User: The site on this bacterial zinc finger CGNR domain-containing protein mixes leucines and prolines with aspartates, arginines and loop backbone. How can an antibody Fv cover the greasy parts while satisfying the polar ones?

Target: MNSPRPPAVLIEPMLIGDHAALDLLNTVAQVDGAPRDFLQSDADVLRWLDRMGLPADAPAFTPHALLDATRTLRETVRTLVAQRKAGKNVDVAALNAFLARGHYAVQVVADEGGWRVERRTEQRCVEHLLMPLAEAAAELLANGDFNLVRKCEQSDCTKCFYDRTKSHRRRWCSMATCGNRHKVANFRKRQQG

Starting Fv: VH: EVKLVESGGGLVKPGGSLKLSCAASGFTFSYLVTSWVRQTADKRLEWVASISYVGYILYSGSVKGRFTISRDIARNILYLQMSSLRSEDTAMYYCARKDDEINAMAYWGQGTLVTVSA VL: DVVVTQTPLSLPVSLGDQASISCRSSQSLVNSYGLTYLEWYLQKPGQSPKLLIYKVSNRASGVPDRFSGSGSGTDFTLKISRVEAEDLGVYYCFQGSRSPGTFGGGTKLEIK

Predicted structure:
Amino acid sequence: MNSPRPPAVLIEPMLIGDHAALDLLNTVAQVDGAPRDFLQSDADVLRWLDRMGLPADAPAFTPHALLDATRTLRETVRTLVAQRKAGKNVDVAALNAFLARGHYAVQVVADEGGWRVERRTEQRCVEHLLMPLAEAAAELLANGDFNLVRKCEQSDCTKCFYDRTKSHRRRWCSMATCGNRHKVANFRKRQQG
Amino acid sequence: EVKLVESGGGLVKPGGSLKLSCAASGFTFSYLVTSWVRQTADKRLEWVASISYVGYILYSGSVKGRFTISRDIARNILYLQMSSLRSEDTAMYYCARKDDEINAMAYWGQGTLVTVSA
Amino acid sequence: DVVVTQTPLSLPVSLGDQASISCRSSQSLVNSYGLTYLEWYLQKPGQSPKLLIYKVSNRASGVPDRFSGSGSGTDFTLKISRVEAEDLGVYYCFQGSRSPGTFGGGTKLEIK
Repeated sequence: MNSPRPPAVLIEPMLIGDHAALDLLNTVAQVDGAPRDFLQSDADVLRWLDRMGLPADAPAFTPHALLDATRTLRETVRTLVAQRKAGKNVDVAALNAFLARGHYAVQVVADEGGWRVERRTEQRCVEHLLMPLAEAAAELLANGDFNLVRKCEQSDCTKCFYDRTKSHRRRWCSMATCGNRHKVANFRKRQQG
Repeated sequence: EVKLVESGGGLVKPGGSLKLSCAASGFTFSYLVTSWVRQTADKRLEWVASISYVGYILYSGSVKGRFTISRDIARNILYLQMSSLRSEDTAMYYCARKDDEINAMAYWGQGTLVTVSA
Repeated sequence: DVVVTQTPLSLPVSLGDQASISCRSSQSLVNSYGLTYLEWYLQKPGQSPKLLIYKVSNRASGVPDRFSGSGSGTDFTLKISRVEAEDLGVYYCFQGSRSPGTFGGGTKLEIK
């Protein structure tokens, strides 16, 4: 009998949340039964942003400034998602303060064959670099279907996702990992019976 | 096995529109960064547009304002809506997808030809 | 945009020869977190491009060890230690370190 193998990648968070705000939360996950924060440095954050396909070109900030801002945003979003999921009052003050610090200016620019409106920001603060994540979180809270914001059903997994499947019956963060663990556990359970 | 299949190419007049599709299979989830890359007759390659795992979109300056990338995550399909087509847009259009672990375009379709001619 | 320049444009070889292709960028490809996303692709006649090398020197799955990549900063090289018939085609370097990603102009590897 072959046991399922865990994913070989334990130095990078899995990108399985199908929503930027949820994958931000998934940068903390259970590895071998213990919580692991995959974001340990400014470089870890920049590499993770690049894997997400987000802008990751930035001047050097004060050491740890990007890491600290990212962790603060992550824990803010975690609280808001939990409040929204529980049907509680959602206190958006901290998120709105973050969004306000990422100001941009609107400009009309000439473009090939016409004109367009451009949002321009100074890339001088960590909040600007993190604005796509903060805006994704704001969009999720305002417009998301929280019946589709789900936690993985594997008991020792903390990952969450936005269920974008046609059936709306996704149970696990990944079939290759937690789905297979559930399948193996059920097989062993039937063998005991 | 990951497979990417482009479709929707053809002959179109300048100023016209086409919608390209890229169907992907062999994935459980469709969350990898996916791009359109085009190849002109002189064999030069140009990145055209990408949509990130989280829906962040980038366009090359040459197509910005005229092309719209989009996706249907549930069906694992990437689209490129092309408008205001020019003769310079004539190319073989490839769908290319990053491998998450190596962060490089490891998966390519076979391409679909777009010809913009009067 | 970062300009990436390949030389030579055409590289005639005999089977068994060593081949060397140069890729030079208009600015350093060391990104904001210290990595360099310089890639090499091979396009054989009638086929789509195929990834050979990622992050300067790492071979993609299934790529023979006769292919090697090297370089840093602005100067990069792809070497083929013993050219085989299946290596013929057009080679492209690509930089993904600076947005937007850009391709070199290509190098056609062909038999003398």

Advisor: Each side chain has to suit its neighbors in both shape and polarity. All structures and outcomes here come from computation, not experiment. Numbering is sequential along each chain; binder residues are marked VH or VL, and the rest are the target's.

User: What about isoleucine in place of VH Ser52, which touches Gly53, with arginine in place of VL Ser32, which hydrogen-bonds to the Ala56 backbone?

Advisor: This candidate is expected to be a much weaker binder than the starting Fv. No reliable pose emerges, so the cause is unclear.

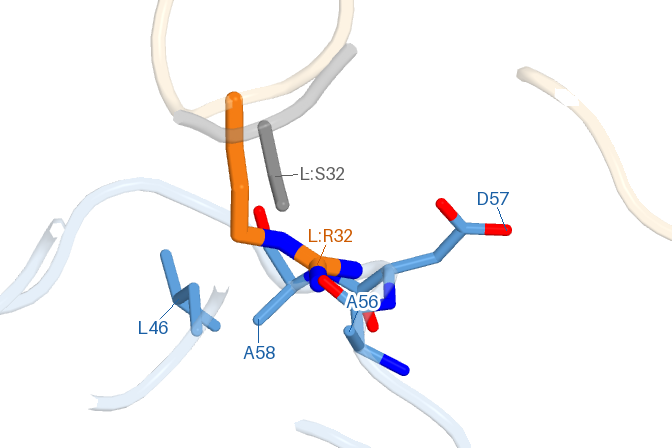
Arginine (orange) in place of VL Ser32 (gray), overlaid on the earlier pose near target Ala56, Asp57 and Ala58 (blue). Dashes in these pictures mark polar contacts in a single prediction; some don't hold up in repeat predictions, and the text doesn't count them.

User: And histidine in place of VL Tyr37, which grazes Arg47 and Asp50 from CDR-L1?

Advisor: That is predicted to improve binding, making this the current lead. Histidine hydrogen-bonds to Asp50, perhaps because its shorter ring positions a donor better. CDR-H1 also gains contacts with Ile16, Asp18 and Arg164.

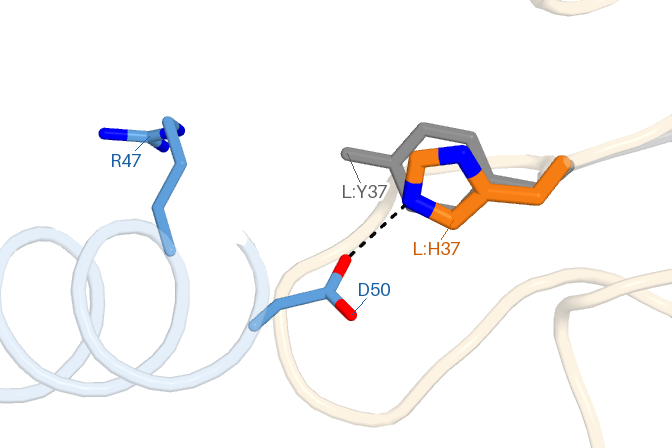
Histidine in place of VL Tyr37, beside Arg47 and Asp50.

User: VH Val54 sits against Ala20, Met52 and Leu54. What about isoleucine there, with proline in place of VL Ser32?

Advisor: The pair is computed to be unfavorable. Isoleucine adds contact with Pro132, but proline merely rests on Ala56, and the lost hydrogen bond may outweigh that gain.

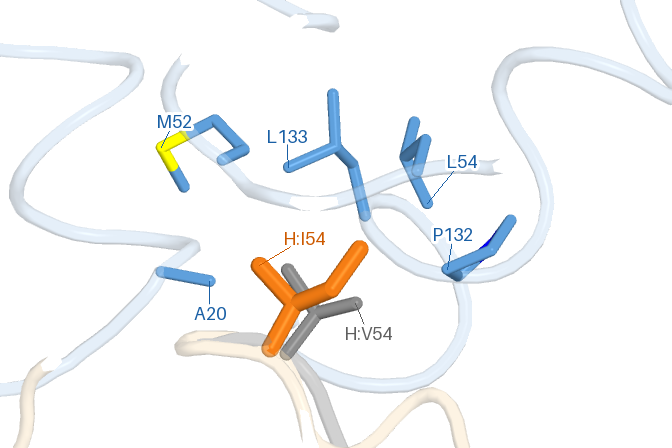
Isoleucine in place of VH Val54, among Ala20, Met52, Leu54 and Pro132.

User: Suppose proline replaces VH Ser30, which hydrogen-bonds to Asp18, and phenylalanine replaces VL Tyr33, which bonds to Asp50 and touches Ala43, Leu46, Arg47 and Ala56?

Advisor: Together they are predicted to impair binding severely, leaving no trustworthy pose. Both remove hydrogen-bond donors, but their effects cannot be separated.

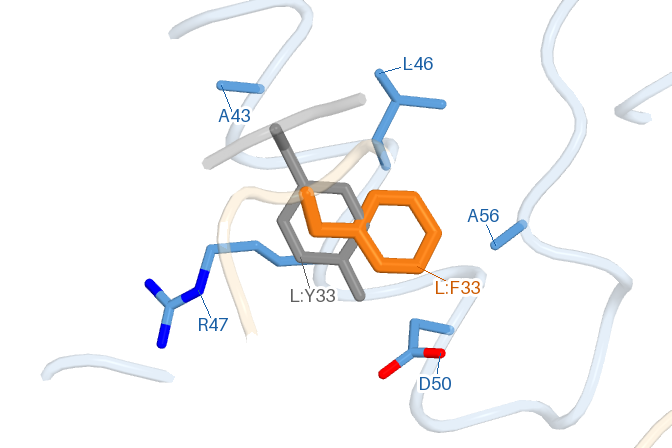
Phenylalanine in place of VL Tyr33, near Leu46, Arg47 and Asp50.

User: What about serine in place of VH Phe29, which contacts Ile16, Asp18 and Arg170, and asparagine in place of VH Asp100, which touches Leu15 and bonds through its backbone to Arg51?

Advisor: Predicted binding is essentially unchanged, and the current lead stays. Asparagine keeps only Leu15, while serine hydrogen-bonds to Asp18, possibly offsetting the lost packing.

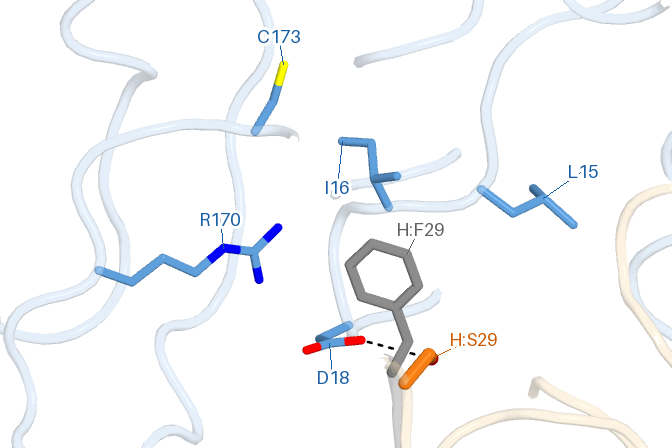
Serine in place of VH Phe29, near Ile16, Asp18 and Arg170.

User: And glutamine in place of that same VH Asp100, with phenylalanine in place of VL Tyr33?

Advisor: This candidate is expected to be a stronger binder and becomes the current lead. Glutamine stays against Leu15. Phenylalanine gives up the Asp50 hydrogen bond but reaches Leu49, Ala58 and Leu129, a nonpolar patch that plausibly suits a ring without a hydroxyl. Neither replacement can take sole credit.

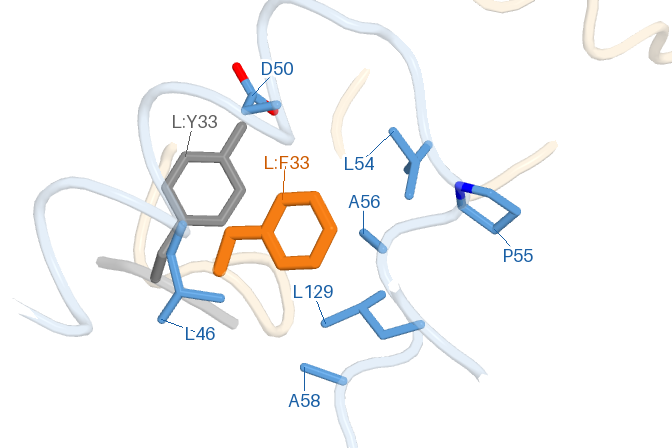
Phenylalanine in place of VL Tyr33, near Leu46, Ala58 and Leu129, with the old binder overlaid on the new pose.

User: VL Ser32 now hydrogen-bonds to the backbone of Ala56, Asp57 and Ala58. What does threonine do in its place?

Advisor: It is computed to be strongly unfavorable. Only the bond to Ala56 survives, and VL Phe33 loses Leu49, Ala58 and Leu129. The added methyl probably prevents a close fit against this loop.

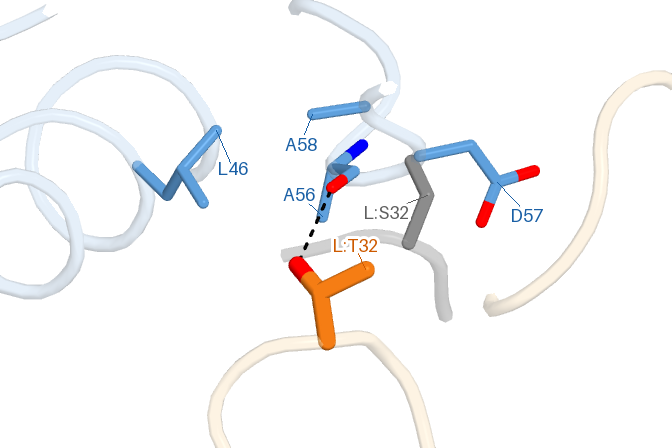
Threonine in place of VL Ser32, beside Ala56, Asp57 and Ala58.

User: Consider asparagine in place of VH Ser30, whose backbone bonds to Asp18, and phenylalanine in place of VH Tyr53, which hydrogen-bonds to Asp23 and the Asp18 and His19 backbone.

Advisor: A much weaker binder is expected. The pose shifts, asparagine hardly reaches Asp18, and phenylalanine lies against Ala20, Met52 and Leu54 without those hydrogen bonds. The missing hydroxyl is a likely contributor.

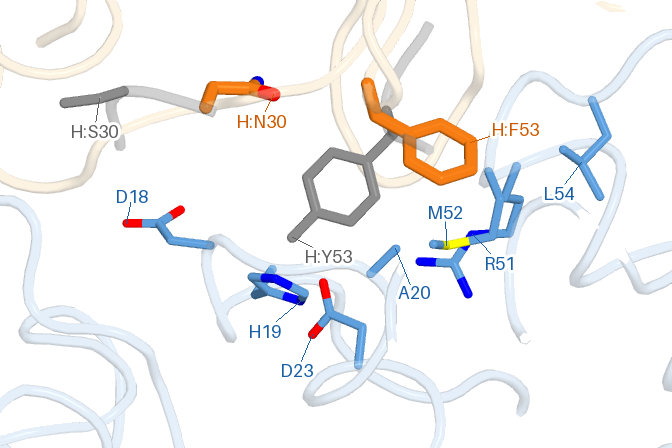
Phenylalanine in place of VH Tyr53 and asparagine in place of VH Ser30, near Asp18, His19 and Asp23.

User: How about leucine in place of VH Phe29, now resting on Ile16 and Asp18?

Advisor: That is predicted to impair binding greatly. Leucine makes no lasting contact, and VH Ser30 and VH Tyr31 lose their backbone bonds to Asp18. This position may need a hold on Asp18, which phenylalanine and serine each provide differently.

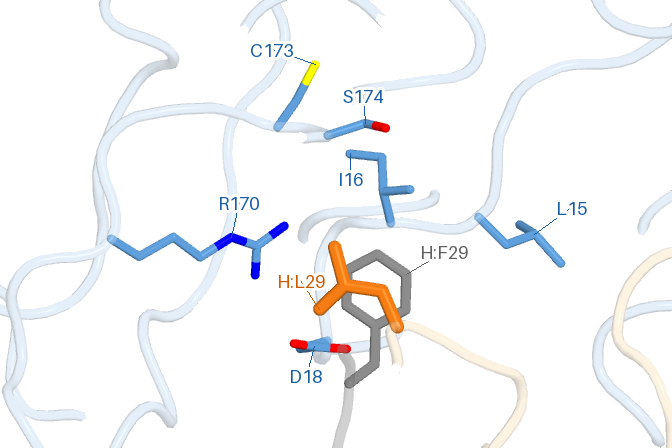
Leucine in place of VH Phe29, near Ile16 and Asp18.

User: What about threonine in place of VH Ser30, at Asp18, with asparagine in place of VL Ser32, at the Ala56 loop?

Advisor: The combination is computed to be highly unfavorable. Threonine loses Asp18, and asparagine bonds only to Ala56, suggesting that both ends of the interface loosen.

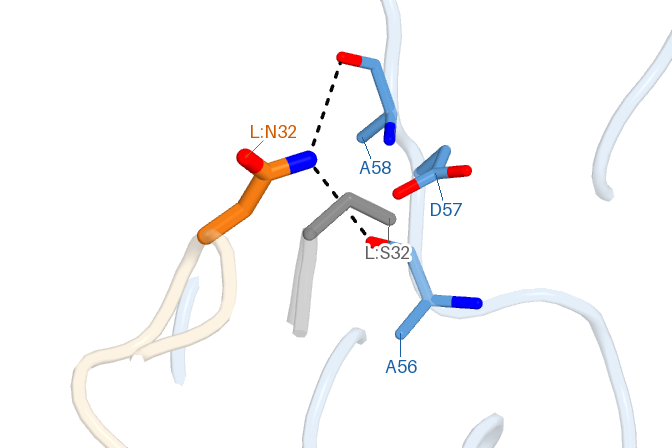
Asparagine in place of VL Ser32, beside Ala56, Asp57 and Ala58.

User: And threonine in place of VH Ser30, with asparagine in place of VH Ser52, next to Gly53?

Advisor: This candidate is expected to be a far weaker binder. Both new residues only skim the target, and VH Phe29 loses Ile16 and Asp18. Larger side chains may disturb the seating of these loops.

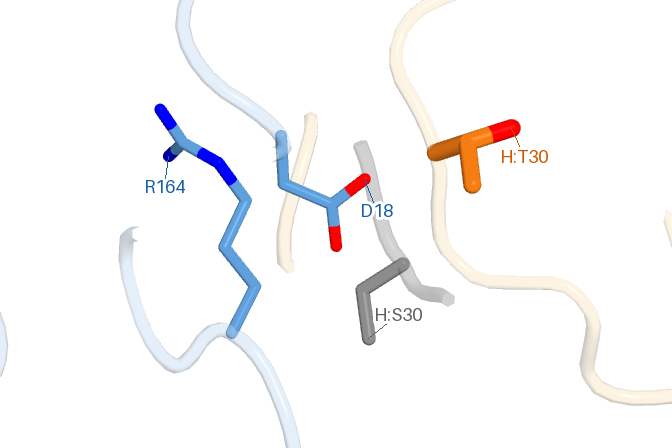
Threonine in place of VH Ser30, near Asp18 and Arg164.

User: What about asparagine alone in place of VL Ser32, along the backbone from Ala56 to Ala58?

Advisor: It is predicted to impair binding. As with threonine, only Ala56 stays bonded, and VL Phe33 slips from Leu49, Ala58 and Leu129. Serine's small size seems to matter as much as its polarity.

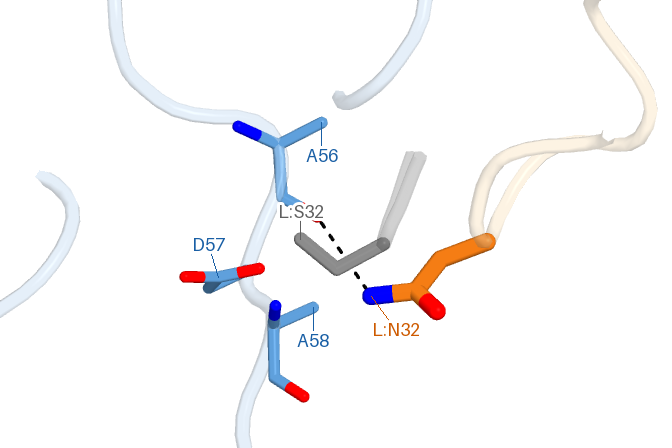
Asparagine in place of VL Ser32, with Ala56, Asp57 and Ala58.

User: Take asparagine in place of VH Ser52, at Gly53, and leucine in place of VH Tyr56, which lies on Pro55.

Advisor: These are computed to be unfavorable together. Asparagine bonds to the Gly53 backbone, but leucine only brushes Pro55. VH Phe29 and VH Ser30 lose Asp18, which may cost more than the new bond returns.

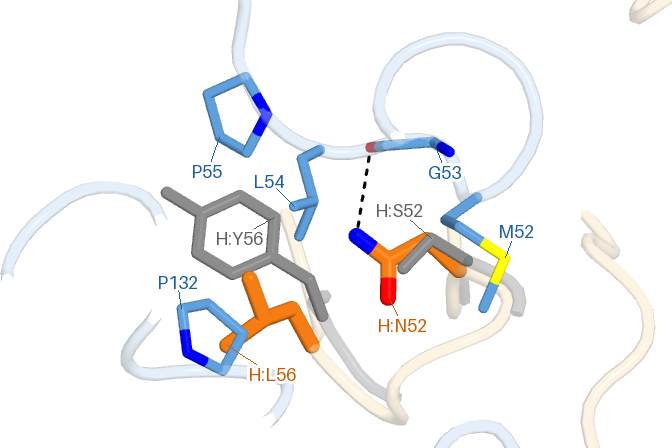
Leucine in place of VH Tyr56 and asparagine in place of VH Ser52, near Gly53 and Pro55.

User: And leucine in place of VH Tyr56, with serine in place of VH Ile102, which has no stable target contact?

Advisor: The pair is predicted to improve binding and becomes the current lead. Leucine retains Pro55, and serine makes no steady contact either, so the contacts do not explain the gain.

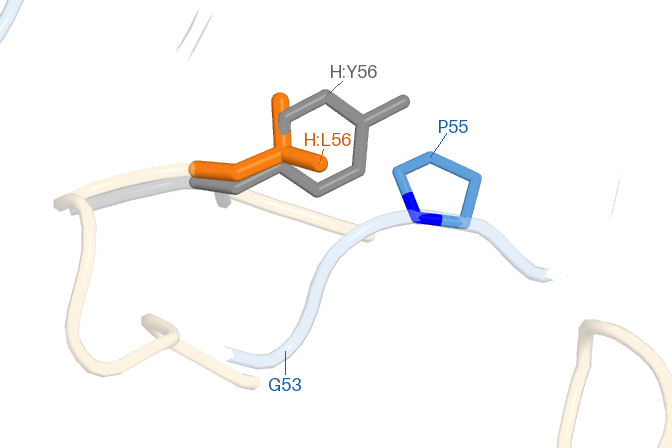
Leucine in place of VH Tyr56, beside Gly53 and Pro55.

User: What about methionine in place of VH Thr34, which lacks steady contact, and threonine in place of VH Asn103, which bonds to Asp50 and touches Arg51?

Advisor: A much weaker binder is expected. Methionine adds no contact, and threonine, perhaps too short, scarcely meets Asp50 or Arg51. CDR-H1 also loses contacts with Ile16 and Asp18.

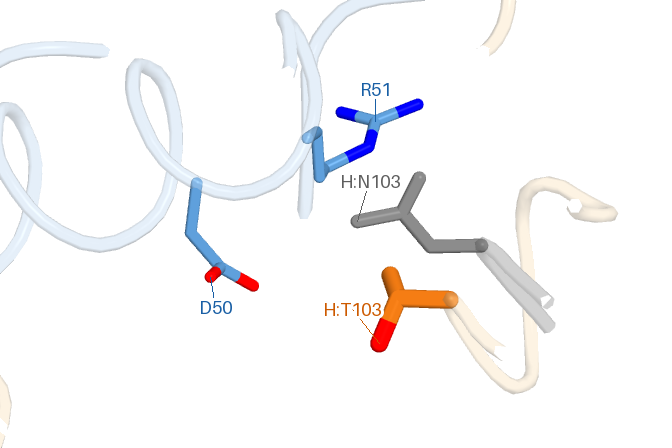
Threonine in place of VH Asn103, near Asp50 and Arg51.

User: Which design is best overall, and what does this target want?

Advisor: The best carries VL Phe33 and His37 with VH Leu56, Gln100 and Ser102. It is expected to be a far stronger binder than the start, though its modelled interface is only moderately certain.

Final Fv: VH: EVKLVESGGGLVKPGGSLKLSCAASGFTFSYLVTSWVRQTADKRLEWVASISYVGLILYSGSVKGRFTISRDIARNILYLQMSSLRSEDTAMYYCARKDQESNAMAYWGQGTLVTVSA VL: DVVVTQTPLSLPVSLGDQASISCRSSQSLVNSFGLTHLEWYLQKPGQSPKLLIYKVSNRASGVPDRFSGSGSGTDFTLKISRVEAEDLGVYYCFQGSRSPGTFGGGTKLEIK

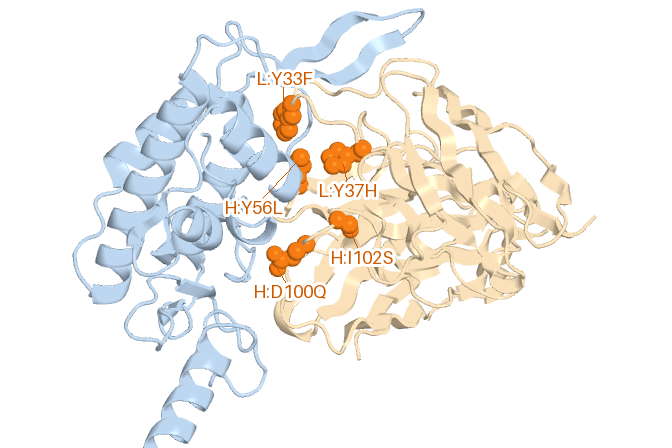
The final complex, with the target pale blue, the binder pale orange and changed side chains as orange spheres.

The predictions favor hydrogen-bond donors at the target's aspartates: VL His37 and VH Asn103 at Asp50, VH Tyr53 at Asp23, and the CDR-H1 backbone at Asp18, supported by VH Phe29. They favor nonpolar side chains on the greasy patches: VL Phe33 at Leu46, Leu49 and Leu129, VH Val54 at Met52 and Leu54, and VH Leu56 at Pro55. Neutral VH Gln100 sits against Leu15.

Above all, they favor a small serine at VL position 32, against the backbone from Ala56 to Ala58. Avoid enlarging it or placing leucine at VH position 29. Larger residues at VH positions 30 and 52 also look risky, though that evidence comes only from paired replacements.